# Mutations in a minibinder against antibiotic biosynthesis monooxygenase

The target was antibiotic biosynthesis monooxygenase.

Target sequence: MHVTYATRFQVLPDRLERFMTLLNGVLDAMRKESAFREAVLHRDPDSACRLLLVETWQSHDEANGEQIHRPYRRAYHEALADLLVRPREVTEWRTLRTDRRAMQHESQIESPLASRHAGETVEARA

Starting binder sequence: PLREIVRVFYRVQNAHMYGDEVDPADLERALEFVREYPEARRIAPMMHRQLRRSGLFEENPEAQEVWDRLVEEGARA

Predicted structure:
């Protein structure tokens, strides 16, 4: 089943740029893994140094033991003590429901033609 | 002082993550910080939970005893 981790960060103000560089590097590599589902990084509107990362994976049992050892995480892990006000807080959740905005096809009528489903869905994506 | 307990926490966690031995001096230093500083006491439960999730306590009973004591002493404040 899917597992979600919510991580709360309190970053030292004069370390925010370096923290973001390292974290973004981890996220860029992490999104390529077959077990990865999604991640969203949020910022507290009242403090640029308070961040929330919510990441979802296909399986806790498979991802937990292997993900922490990935080489792409090493520089990030080794730097955390110098970047954070306090240890990051990680909580684990089981996903009960995920919703995405339903696709509205109204603006796509440019082509009723196009799609009925057509097999089609016929188009290229970028 | 808060910075120092964060450094001790990550040294312990990273040692476990990479298969190194946890330095007993870091365990003693963590106890000193919790006893002396309110800020360290406030984060002790979170540190305990993260180390437990990592599997450290199953492999290092001494570390578990220290971190259990950190939480207990922090709760007395």
């Amino acid at each position: 089943m899917h597992v979600t981790y919510a991580t709360r960060f309190q970053v030292l103000p004069d370390r925010l740029e370096r923290f973001m560089t390292l974290l973004n590097g981890v996220l860029d590599a992490m999104r390529k893994e077959s077990a990865f589902r999604e991640a969203v990084l949020h910022r507290d509107p009242d403090s640029a140094c308070r961040l929330l990362l919510v990441e979802t994976w296909q399986s806790h049992d498979e991802a937990n033991g292997e993900q922490i050892h990935r080489p792409y995480r090493r520089a990030y892990h080794e730097a955390l003590a110098d970047l954070l006000v306090r240890p990051r807080e990680v909580t684990e959740w089981r996903t009960l429901r995920t919703d995405r905005r339903a696709m509205q096809h109204e603006s796509q009528i440019e082509s009723p033609l196009a799609s009925r489903h057509a097999g089609e869905t016929v188009e290229a994506r970028a | 002082p808060l910075r120092e307990i964060v450094r001790v926490f990550y040294r312990v966690q990273n040692a476990h993550m990479y298969g190194d031995e946890v330095d007993p001096a870091d365990l003693e230093r963590a106890l000193e910080f919790v006893r002396e500083y309110p800020e360290a006491r406030r984060i002790a439960p979170m540190m305990h939970r993260q180390l437990r999730r990592s599997g450290l306590f199953e492999e290092n009973p001494e570390a578990q005893e220290v971190w259990d004591r950190l939480v207990e002493e922090g709760a007395r404040a």

All structures and effects on binding were computational predictions, not measurements.

## Step 1: V6K

Binder V6, in helix 1, lay against target A81, R86 and P87. V6K was strongly disfavored by the calculation and was discarded. No reliable pose emerged, possibly because lysine brought a positive charge into a largely nonpolar contact beside target R86.

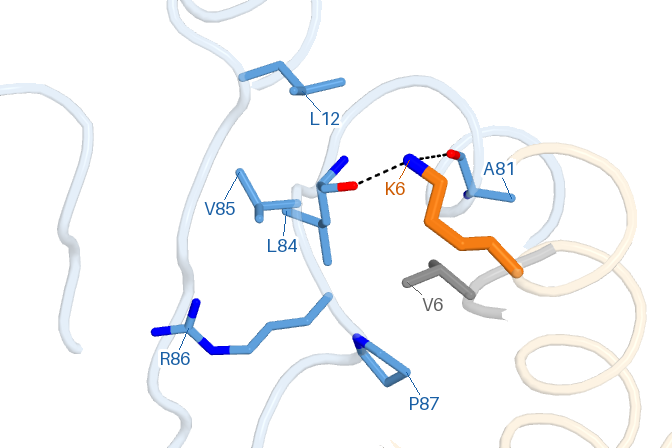
V6K near target A81, R86 and P87, with the old side chain in gray, the new one in orange and target residues in blue. Only one of the repeated predictions is pictured each time, with dashes for its possible hydrogen bonds; some don't hold up in repeat predictions, and the text doesn't count them.

## Step 2: I43G

I43G removed a helix 3 side chain that rested on target P87. Predicted binding was reduced, and isoleucine was retained. The variant could not be placed with confidence. Glycine probably left the proline less covered and may have loosened the helix.

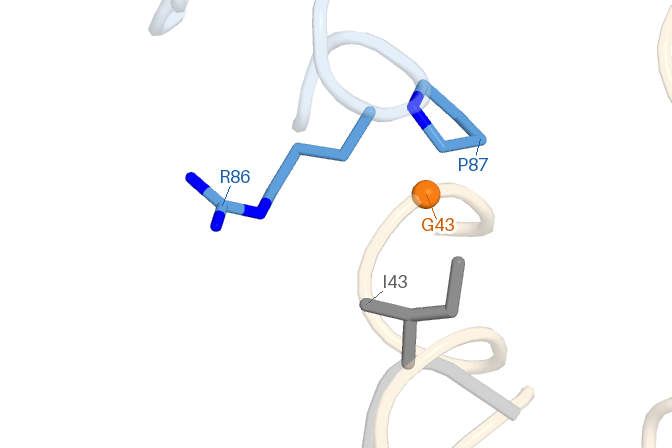
I43G overlaid on the earlier pose, beside target R86 and P87.

## Step 3: Y18E

In helix 1, binder Y18 contacted target R74. Y18E greatly reduced predicted binding and was dropped. No dependable complex resulted. Although glutamate can pair with arginine, its charge apparently could not replace the broad aromatic surface.

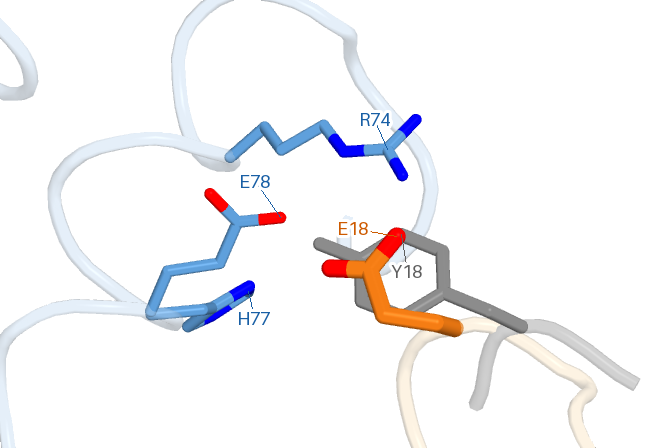
Y18E overlaid on the earlier pose, with target R74, H77 and E78.

## Step 4: F33L

Binder F33, in helix 2, had no stable contact with the target. The calculation favored F33L, and the variant became the reference, the best design so far. Leucine made no stable contact either, so the contacts did not explain the gain.

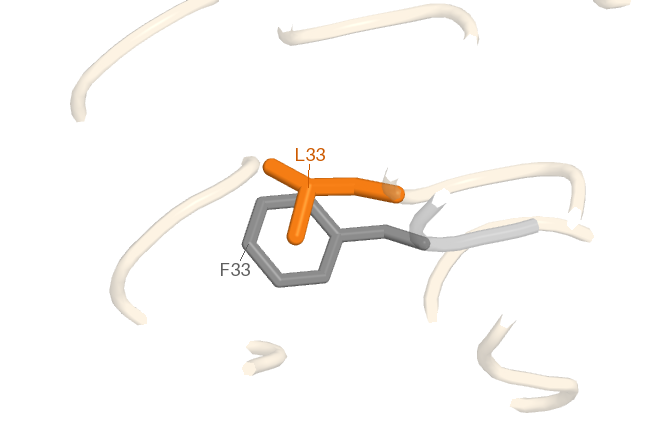
F33L, with no target residue near enough to be drawn.

## Step 5: V6L and F9Y

In helix 1, binder V6 touched target A81, R86 and P87, and binder F9 also met P87. Together, V6L and F9Y improved predicted binding and were carried forward.

Both residues kept their partners, while binder R3 gained hydrogen bonds to the backbone of target A81 and L84. This step alone could not apportion the benefit.

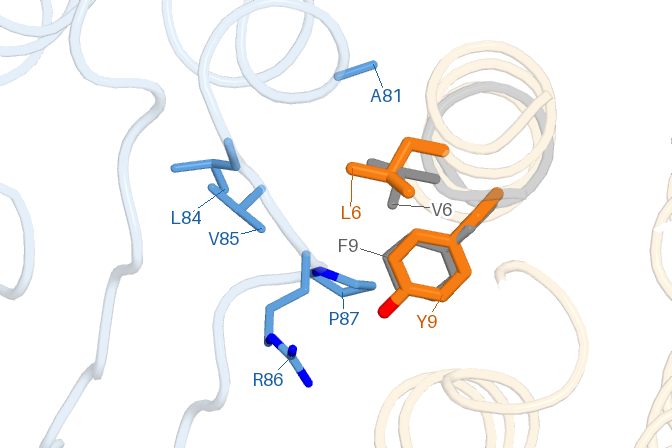
V6L and F9Y beside target A81, R86 and P87.

## Step 6: N14F

Binder N14, in helix 1, lay against target H77 and hydrogen-bonded to its backbone. Predicted binding was essentially unchanged by N14F, which was not adopted. Phenylalanine contacted target H77 and L80 but lost the hydrogen bond, suggesting a roughly even trade between nonpolar and polar interactions.

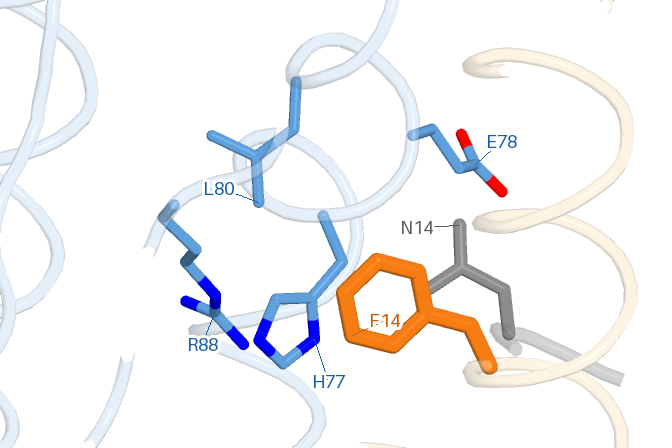
N14F with target H77, E78, L80 and R88.

## Step 7: R7K

Binder R7, in helix 1, contacted target A81 and formed a salt bridge with target D82. R7K was disfavored by the calculation, and the reference stood. Lysine only grazed A81 and made no bridge, so arginine's reach and geometry probably mattered beyond its charge.

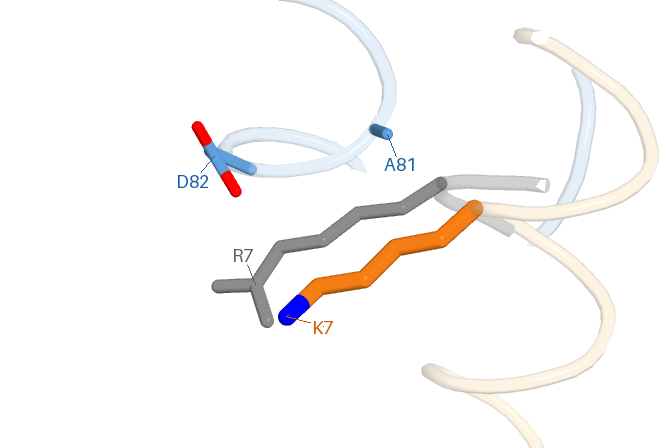
R7K beside target A81 and D82.

## Step 8: M46R

M46R replaced a helix 3 methionine that leaned on target P87. Predicted binding fell, and the mutation was set aside. Arginine kept that contact and formed a salt bridge with target E89, but also lay against target R86. Repulsion between the two arginines may have outweighed the new bridge.

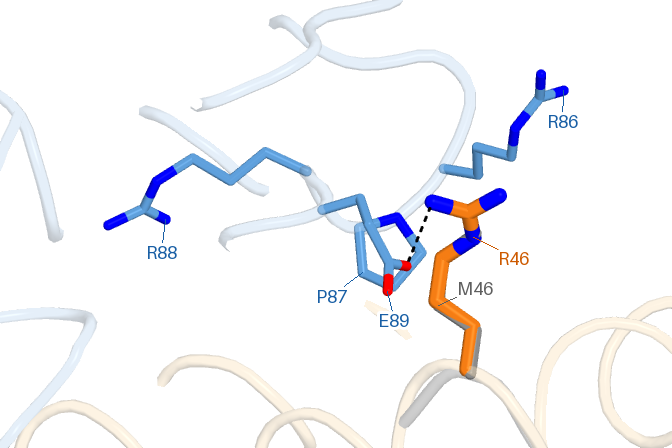
M46R near target R86, P87 and E89, with the old binder overlaid on the new pose.

## Step 9: Y10I, Y18N and Q50V

Binder Y10, in helix 1, contacted target L80, A81 and P87 and hydrogen-bonded to the backbone and side chain of R88. Binder Y18 touched target H69 and R74, with hydrogen bonds to H77 and the R74 backbone. Binder Q50, in helix 3, hydrogen-bonded to the backbone of target V90.

The calculation strongly disfavored combining Y10I, Y18N and Q50V, and none was kept. No reliable pose was found. Losing two aromatic rings and several hydrogen bonds was a plausible cause, although no mutation was isolated.

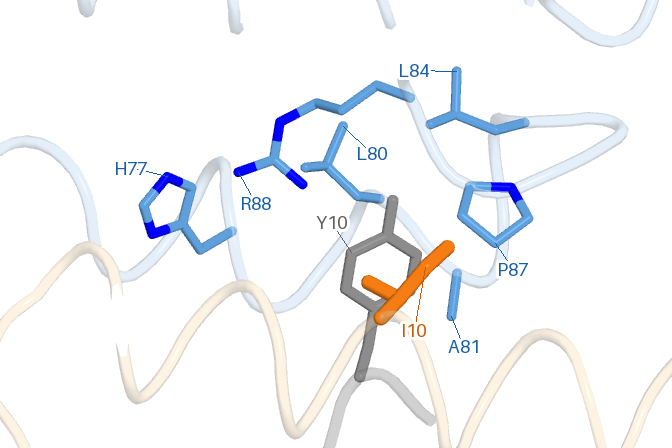
Y10I among target L80, A81, P87 and R88.

## Step 10: L6V

Binder L6 sat against target A81, R86 and P87, and L6V restored the starting residue. Predicted binding improved, giving a new reference.

Valine touched the same residues. In helix 3, binder M47 gained contact with target P87, binder R49 a salt bridge with target E89, and binder Q50 a hydrogen bond to the target R88 backbone. The smaller side chain may have let that helix settle closer. The result also implied that F9Y had supplied the gain in step 5.

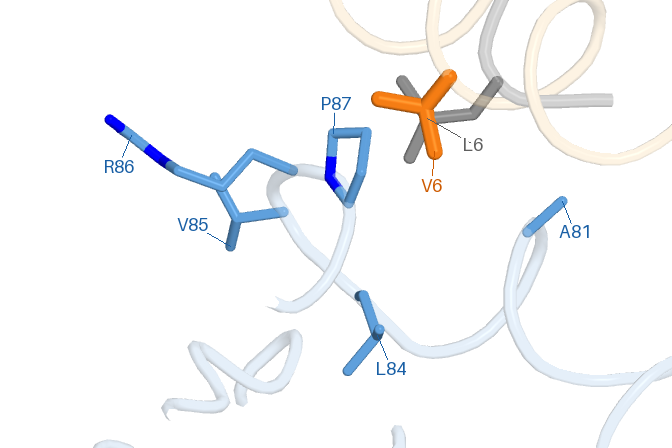
L6V beside target A81, R86 and P87.

## Step 11: N14F, H16L and P45E

Binder N14 contacted target H77 and bonded to its backbone, whereas binder H16 (helix 1) and P45 (helix 3) had no lasting target partners. The combination of N14F, H16L and P45E was favored by the calculation and became the reference.

F14 met target H77 and L80, while L16 and E45 still lacked partners. The pose shifted, bringing binder L2 onto target V85 and R86. Since N14F alone had been neutral in an earlier reference, the other mutations may have contributed, perhaps by relieving helix 3 of a proline.

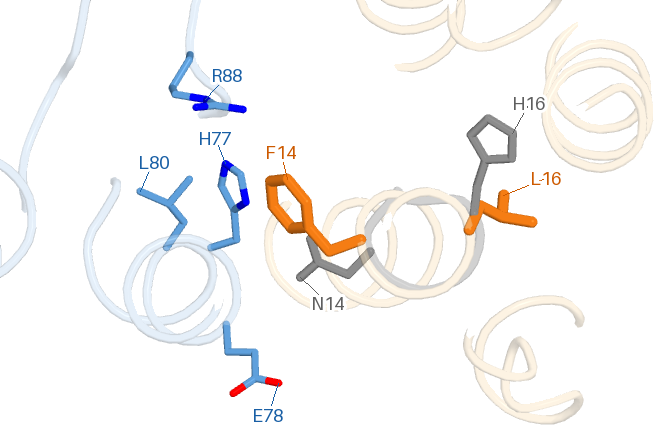
N14F and H16L, with target H77, E78, L80 and R88.

## Step 12: R3A and F14H

In helix 1, binder R3 rested on target L12, and binder F14 on target H77 and L80. With R3A and F14H, predicted binding was sharply reduced, and both were discarded.

Alanine made no lasting contact, histidine touched target H77 and E78 but not L80, and the pose moved. Lost packing at either position could have been responsible.

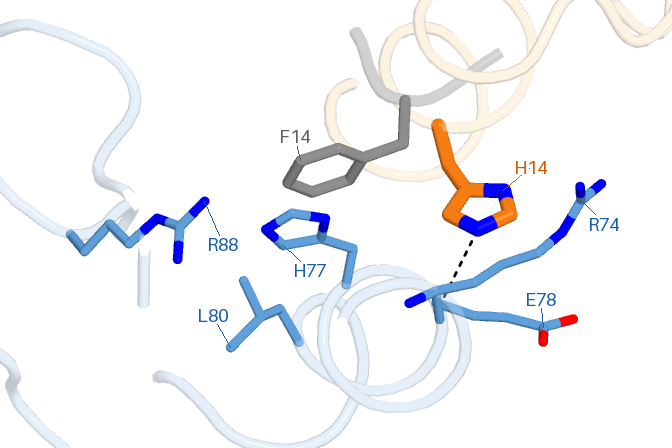
F14H near target H77, E78 and L80.

## Step 13: R7L and Y18H

Binder R7 touched target A81 and paired with D82, while binder Y18 lay against target R74 and H77 and hydrogen-bonded to the latter. R7L with Y18H was heavily disfavored by the calculation and was not retained.

The binder had no trustworthy placement. Leucine could not form the salt bridge, and histidine offered a smaller ring, so both may have contributed.

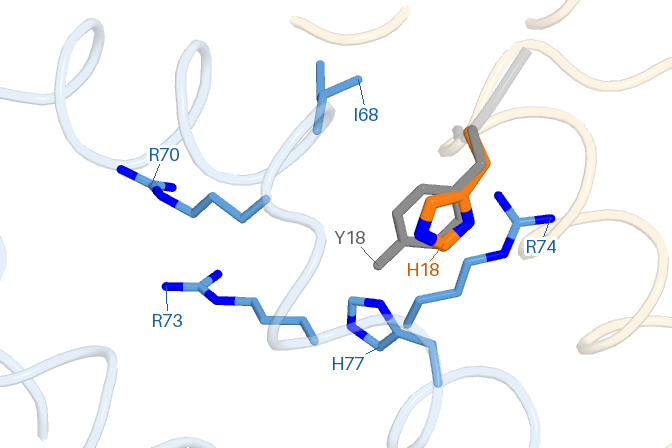
Y18H overlaid on the earlier pose, near target R73, R74 and H77.

## Step 14: E59N

Binder E59 occupied a loop without persistent target contact. E59N left predicted binding about the same, so the reference was kept. Asparagine likewise found no partner, which probably explained the tolerance, although binder Y10 lost its hydrogen bond to the target R88 side chain.

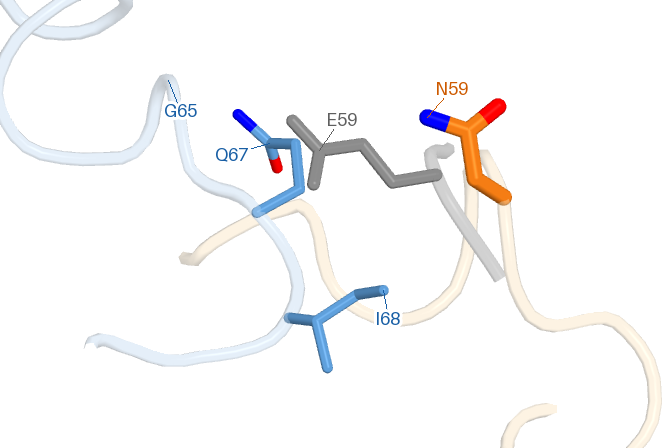
E59N with target G65, Q67 and I68.

## Step 15: Y10S, M47G and E59G

Binder Y10 contacted target L80, A81, L84 and P87 and hydrogen-bonded to R88. Binder M47, in helix 3, touched target P87, and binder E59 had no steady partner. A large reduction in predicted binding followed Y10S, M47G and E59G, and all were dropped.

Serine retained only target A81, and neither glycine held a contact. Stripping two large side chains from around target P87 was the likely cause, though their shares were unresolved.

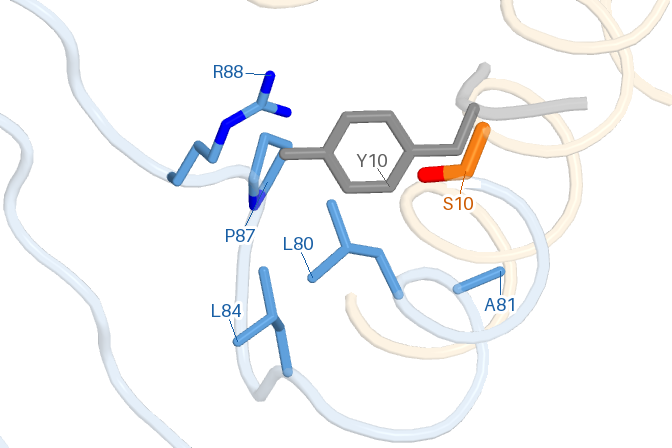
Y10S among target L80, A81, L84, P87 and R88.

## Step 16: L2D, Q50W and S54L

Binder L2, in helix 1, lay on target V85 and R86. In helix 3, binder Q50 touched target V90 and bonded to its backbone, while binder S54 brushed target H60 and N64. The calculation strongly disfavored L2D, Q50W and S54L together, leaving the reference in place.

Aspartate scarcely reached V85 and R86, tryptophan met V90 without the hydrogen bond, and leucine contacted target I68. The added bulk apparently did not offset the lost packing and bonding.

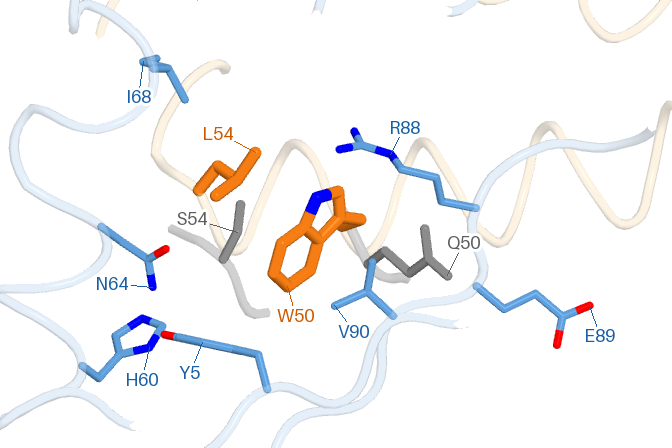
Q50W and S54L near target H60, N64, I68 and V90.

## Final design: F9Y, N14F, H16L, F33L and P45E

The design from step 11 was the best overall, with a confidently modelled interface and greatly improved predicted binding relative to the start.

Final binder sequence: PLREIVRVYYRVQFALMYGDEVDPADLERALELVREYPEARRIAEMMHRQLRRSGLFEENPEAQEVWDRLVEEGARA

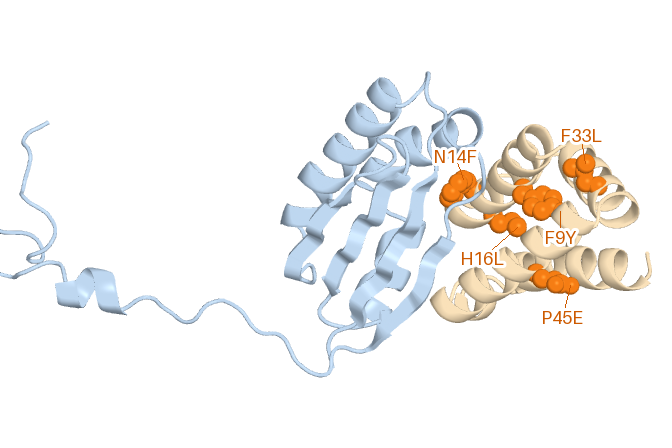
The final complex, with the target in pale blue, the binder in pale orange and side chains that differ from the start as orange spheres.

## What the predictions favored

The predictions favored nonpolar cover around target P87, supplied by binder V6, Y10, I43 and M47. Valine was preferred to leucine or lysine at position 6, and Y10 combined packing with hydrogen bonds to target R88. Along the target helix, the favored design placed binder F14 against H77 and L80, binder Y18 against R74 and H77, and binder R7 in a salt bridge with D82.

Binder L2 added nonpolar contact with target V85 and R86, and binder Q50 bonded to the target V90 backbone, although positions 2, 10, 47 and 50 were mutated only in combinations. Salt bridges from binder D20 and E39 to target R74 and R86, respectively, went untested. Binder Y9 and L33 were favored without steady contacts in the final complex.

The predictions argued against positive charge near target R86 at binder positions 6 and 46, against replacing binder R7 or Y18, and against stripping away the side chains that covered target P87.